# Side-chain changes in a minibinder against a DUF5655 protein

The starting design is a 69-residue helical minibinder that lies across the strands and loops of a bacterial DUF5655 domain-containing protein. All structures and binding effects here are computed, not measured.

Target: MAVDPDHGVEEFFDGSTEGLALYNAVAEAIAGIGAASVRVSKSQIAFRRGRGFAYVWRPGRYVDSQVAAVLSFPLPRHVDSSRFKEVAHPAESVWMHHIELRDVADVDAEVRSWLTEAFNNAD

Starting binder: MKKLSKKEIKQRLDFAVDYIFEWFEYSDEDLKEVLDENGKYSADKFLKFLKRKRGERYARNQRKYIFGN

Predicted complex (target, then binder):
Amino acid sequence: MAVDPDHGVEEFFDGSTEGLALYNAVAEAIAGIGAASVRVSKSQIAFRRGRGFAYVWRPGRYVDSQVAAVLSFPLPRHVDSSRFKEVAHPAESVWMHHIELRDVADVDAEVRSWLTEAFNNAD
Amino acid sequence: MKKLSKKEIKQRLDFAVDYIFEWFEYSDEDLKEVLDENGKYSADKFLKFLKRKRGERYARNQRKYIFGN
């Protein structure tokens, strides 16, 4: 699981033990789905299977927010759910779903199902 | 109309650039095209780049996400 250069993920969440715990819950869920690599960039951490299929980021690095982490994942369809803070359409066959994480329990069977679909679509 | 703060726009811009470059596997050389003189992402340059690479509809969709409209 931890493929990053030692400090990337920890540095990304420096000052946010809650954010790191939420990230770890997502990472554990993805490990249960299949093998993925992790890439840390300026604004997000990408879980990759050849291509990025799930992204974790911190609203609090930009705005005053009580939400410690957001999970984002692309699907080839627009899923209707009140759980999404927003669904964007960045590409013709890509619907980017954004879900706020407030508790590790938010990474549940429904979220795992969506992550599985995204993982399978990534190749 | 929805009005996003300057900080919210920056968050959305940073996410959009990072995601689009990951998704379409654009190069580090391409990334230079979307940076301003201070090395920060520029919305104007990013949207012009995306319009050229993927067309008006893709650029419009990212503009709506970044600026909230």

The binder's first helix makes most of the contacts, setting F15 and Y19 against a largely aromatic surface and D14, D18 and E22 beside polar and basic groups. Its fourth helix meets the target's loop around P90. Each variant is compared with the parent, the best design so far.

## E to K at position 8, I to Y at 20, Y to N at 41

Binder E8 rests against target V63, while I20 and Y41 graze target P90 and K42, respectively. Do these changes make a better binder?

No, a far worse one is predicted, with no reliable placement on the target. No single change can be blamed, and the parent stays.

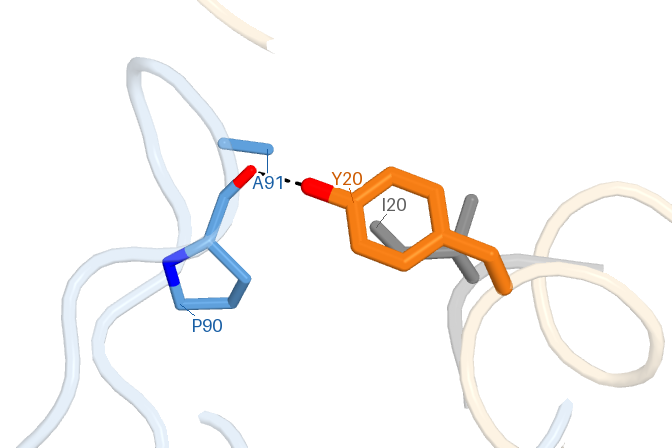
I to Y at position 20 near target P90 and A91, with the old side chain gray, the new one orange and target residues blue. In every panel, a dashed line is a polar contact in that particular model; some don't hold up in repeat predictions, and the text doesn't count them.

## K to Q at position 10, D to E at 14, E to D at 22

Binder K10 touches target Y62 and sits near the like-charged K42. D14 and E22 form salt bridges with target K42 and R48. Does this variant weaken or strengthen the association?

It is predicted to do neither, and is set aside. Q10 nearly loses Y62, E14 keeps its bridge, and D22 adds one to target R39. Gains and losses may cancel.

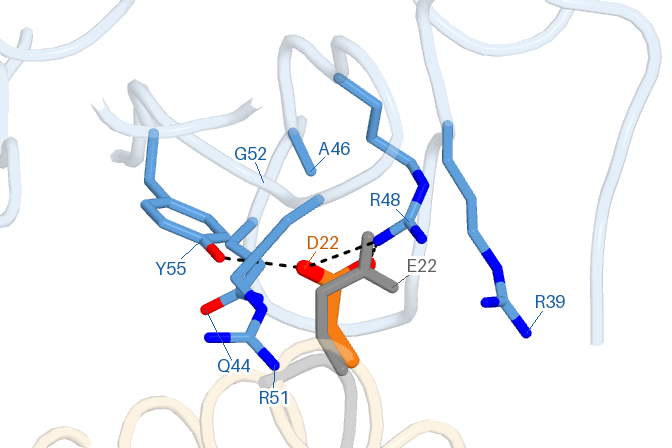
E to D at position 22, with target R39, R48 and Y55.

## Q to F at position 11

Q11, on the binder's first helix, lies against target W57 and Y62. What does phenylalanine do for binding?

It impairs predicted binding. F11 touches the same pair, but neighbouring contacts disappear, including binder D14's hydrogen bond to target S43. The rigid ring may nudge the helix out of position.

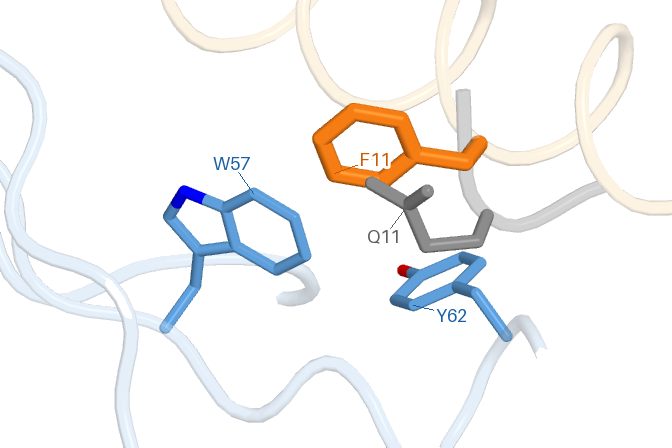
Q to F at position 11, with target W57 and Y62.

## F to H at position 15

Binder F15 nestles among target Q44, Y55, W57, S72 and H98. Does histidine improve binding, or is it a liability?

It is a predicted liability, leaving the binder's placement uncertain. A smaller, more polar ring probably pays more to leave water and fills this site less well.

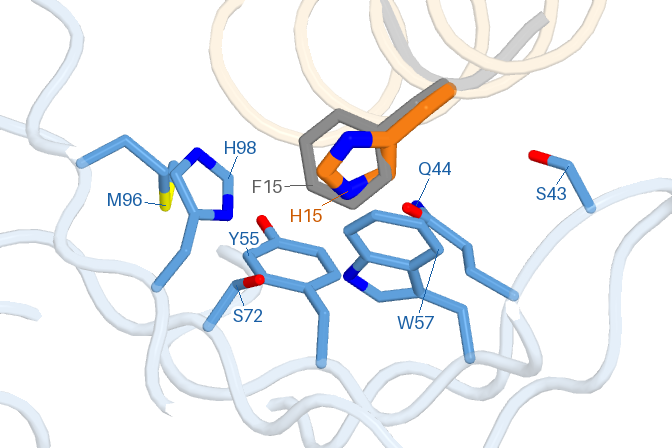
F to H at position 15, with target Y55, W57, M96 and H98.

## K to W at position 7, D to L at 14, E to V at 22

Binder K7 leans on target Y62, while D14 and E22 pair with target K42 and R48. How would three hydrophobic replacements change the interaction?

They would be expected to weaken it greatly, and no convincing complex emerges. Losing both salt bridges is a plausible cause, though the effects cannot be separated.

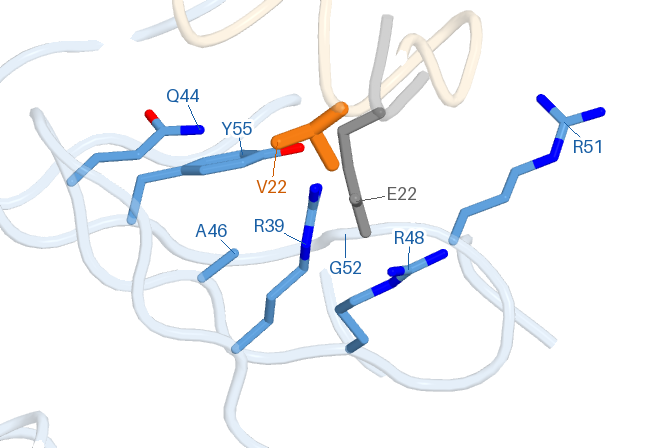
E to V at position 22, with target R39, R48 and Y55.

## E to D at position 22

Binder E22 bridges to target R48 and touches Y55. Does shortening it, with nothing else changed, make a better binder?

Yes, by prediction, and this variant becomes the parent. D22 pairs with both target R39 and R48 and hydrogen-bonds to Y55, while binder E25 also reaches R48. The shorter acid seems to place its charge better. The accompanying changes at 10 and 14 probably masked this benefit earlier.

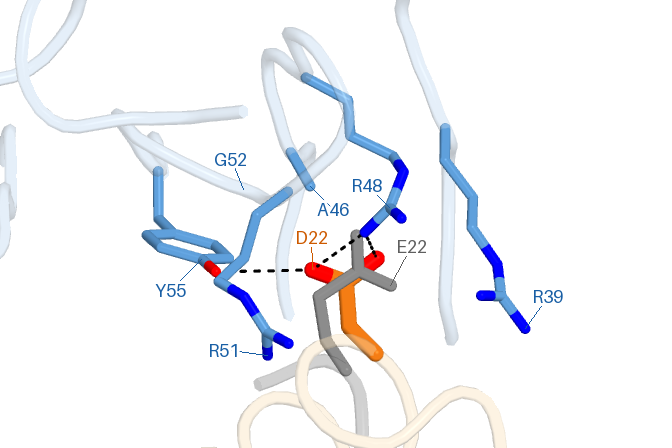
E to D at position 22, with target R39, R48, G52 and Y55.

## E to I at position 8

In this parent, binder E8 only brushes target V63. Does isoleucine weaken or strengthen the association?

It weakens the modelled association. I8 makes no more of V63, and binder E25 loses its bridge to target R48. The change may give up a useful charge without burying any hydrophobic surface in return.

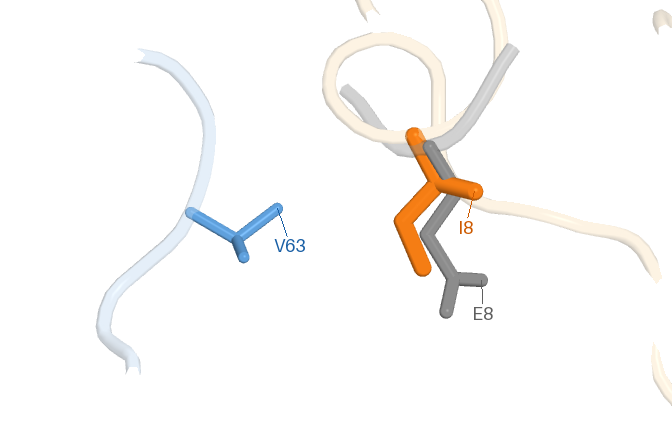
E to I at position 8, with target V63.

## W to Q at position 23

W23, late in the binder's first helix, rests on target R51 and V94. What does glutamine mean for binding?

It improves predicted binding and is carried forward. Q23 hydrogen-bonds to target Y55 and the backbone of G52, and binder D22 now nestles against Y55. This spot apparently suits a slim polar group better than a bulky ring.

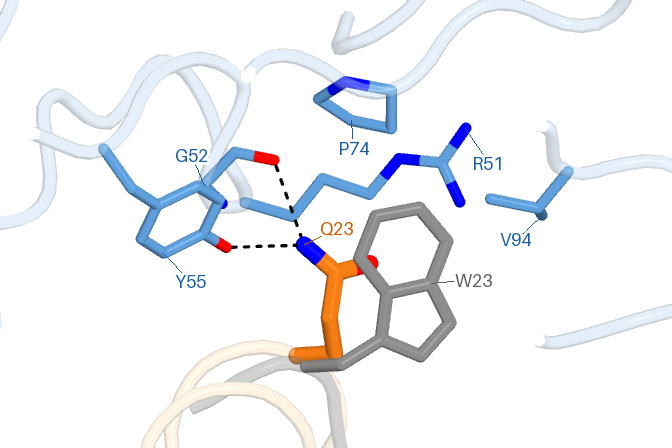
W to Q at position 23, with target R51, G52, Y55 and V94.

## Y to Q at position 41

Y41, in a binder loop, now lies against target K42. Does glutamine improve binding, or is it a liability?

It is a liability in the prediction. Q41 scarcely reaches K42, and binder D22 loses its packing against target Y55. The ring probably gives lysine's long chain a better surface to rest on.

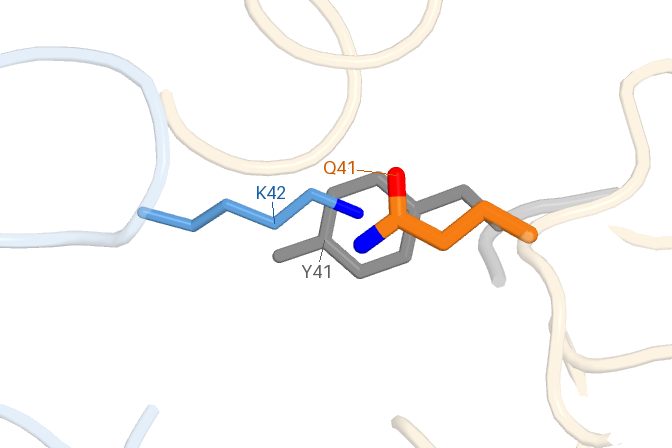
Y to Q at position 41, with target K42.

## L to Y at position 4, K to E at 40, Y to W at 58

Binder loop residues L4 and K40 make no lasting target contact, and Y58 on the fourth helix touches target A91. How would these changes affect the interaction?

They would be expected to strengthen it, and all three join the parent. E40 forms a salt bridge with target K42, W58 stays on A91, and Y4 skims E86. The charge reversal is an appealing explanation, but it is not tested alone.

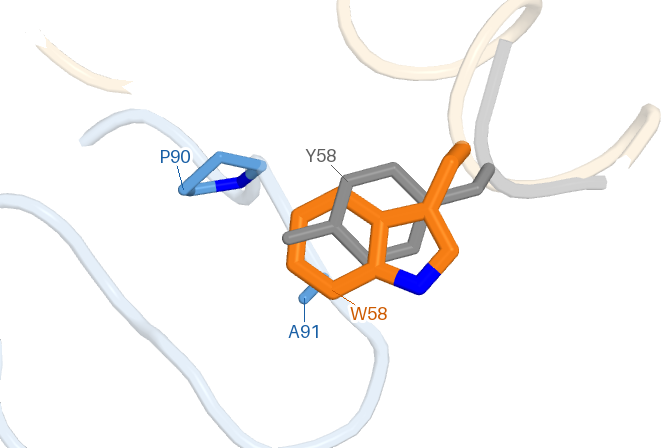
Y to W at position 58, with target P90 and A91.

## Q to W at position 11, E to S at 40, N to S at 61

Binder Q11 touches target W57 and Y62, E40 pairs with K42, and N61 hydrogen-bonds to the backbone of P90. Do these changes make a better binder?

No, the prediction is far worse. W11 keeps its aromatic neighbours, but the serines lose the salt bridge and hydrogen bond, and binder F15 and Y19 shed some packing. Crowding at 11 and lost polar contacts may both contribute.

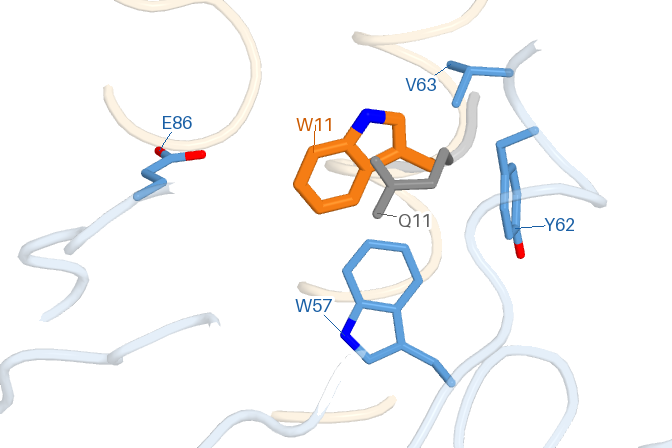
Q to W at position 11, with target W57, Y62, V63 and E86.

## E to Y at position 8

Binder E8 still has only a glancing contact with target V63. Does tyrosine weaken or strengthen the association?

It weakens the computed association, even though Y8 settles against V63. The contacts do not explain this, but as with isoleucine, losing the acid may matter.

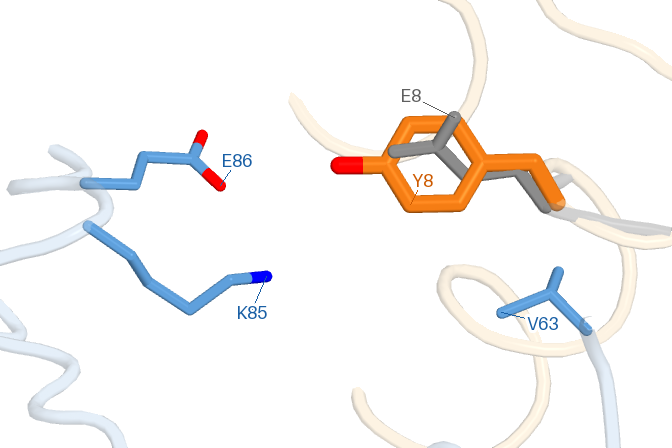
E to Y at position 8, with target V63, K85 and E86.

## D to G at position 14

Binder D14 bridges to target K42 and hydrogen-bonds with S43 and Y62. What does glycine do for binding?

It severely impairs predicted binding. Only a faint touch on S43 remains, and contacts shift elsewhere. Glycine removes the charged side chain and probably destabilizes the helix as well.

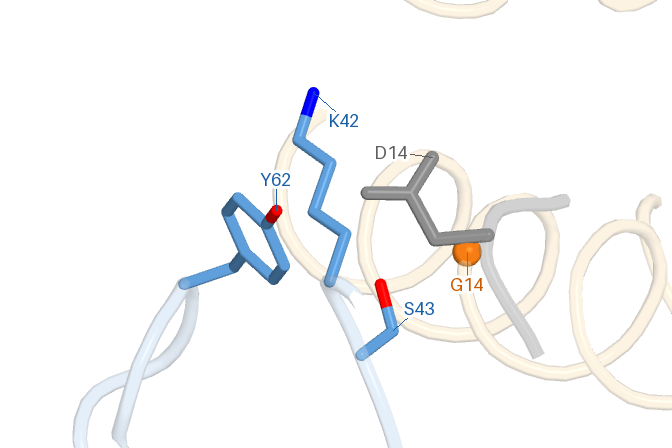
D to G at position 14, with target K42, S43 and Y62.

## N to R at position 61

N61, on the binder's fourth helix, touches target P90 and bonds to its backbone. Does arginine improve binding, or is it a liability?

Neither: it is predicted to be neutral, so N61 stays. R61 hydrogen-bonds to target H89 and lies along P90 and A91, apparently an even trade.

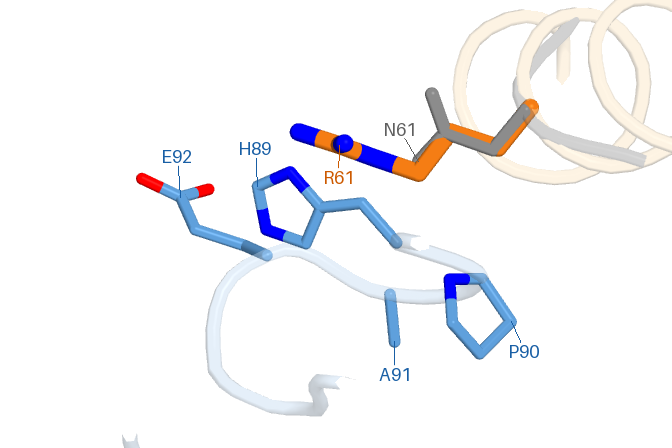
N to R at position 61, with target H89, P90, A91 and E92.

## F to K at position 15, D to G at 18, D to Q at 22

Binder F15 sits against target W57, M96 and H98, D18 hydrogen-bonds to S41 and S43, and D22 pairs with R39 and R48. How would these changes alter the interaction?

They would sharply weaken the modelled interaction, leaving no dependable bound arrangement. Putting a charge at the aromatic site while removing two acids probably undoes the centre of the interface, though each change's share is unknown.

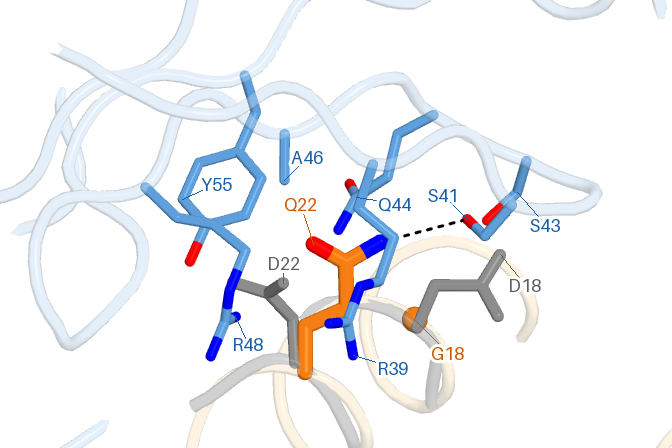
D to Q at position 22 and D to G at 18, with target R39, S41, S43 and R48.

## N to F at position 61

Binder N61 meets the target's loop at P90. Does phenylalanine make a better binder?

No, it is predicted to be about the same, and the parent stays. F61 spreads across target H89 through E92, perhaps just compensating for the lost hydrogen bond.

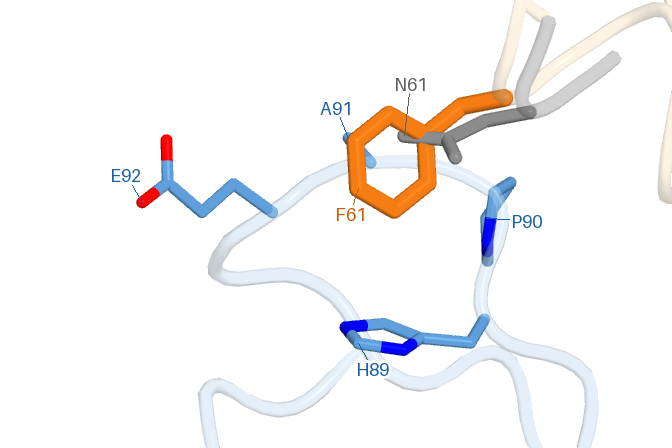
N to F at position 61, with target H89, P90, A91 and E92.

## What this target wants from a binder

The best design carries L to Y at position 4, E to D at 22, W to Q at 23, K to E at 40 and Y to W at 58. It is predicted to bind far better than the start, with a confidently modelled interface.

Final binder: MKKYSKKEIKQRLDFAVDYIFDQFEYSDEDLKEVLDENGEYSADKFLKFLKRKRGERWARNQRKYIFGN

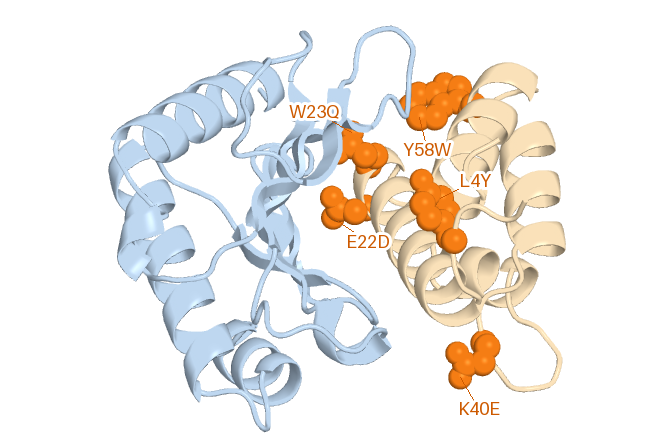
The final complex, with the target pale blue, the binder pale orange and side chains that differ from the start as orange spheres.

The predictions favor a first helix with phenylalanine at 15, flanked by Y19, on the target surface around W57 and M96. Beside these they favor acids: binder D14 for target K42, D18 for S41 and S43, and a short D22 for R39 and R48. Glutamine does better than the aromatic residues tried at 11 and 23.

Away from that helix, tyrosine at binder position 41 suits target K42, as may an acid at 40, while 61 accepts asparagine, arginine or phenylalanine. The predictions argue against stripping the helix's acids, even the peripheral E8, making position 15 polar, or adding bulk simply to gain contact.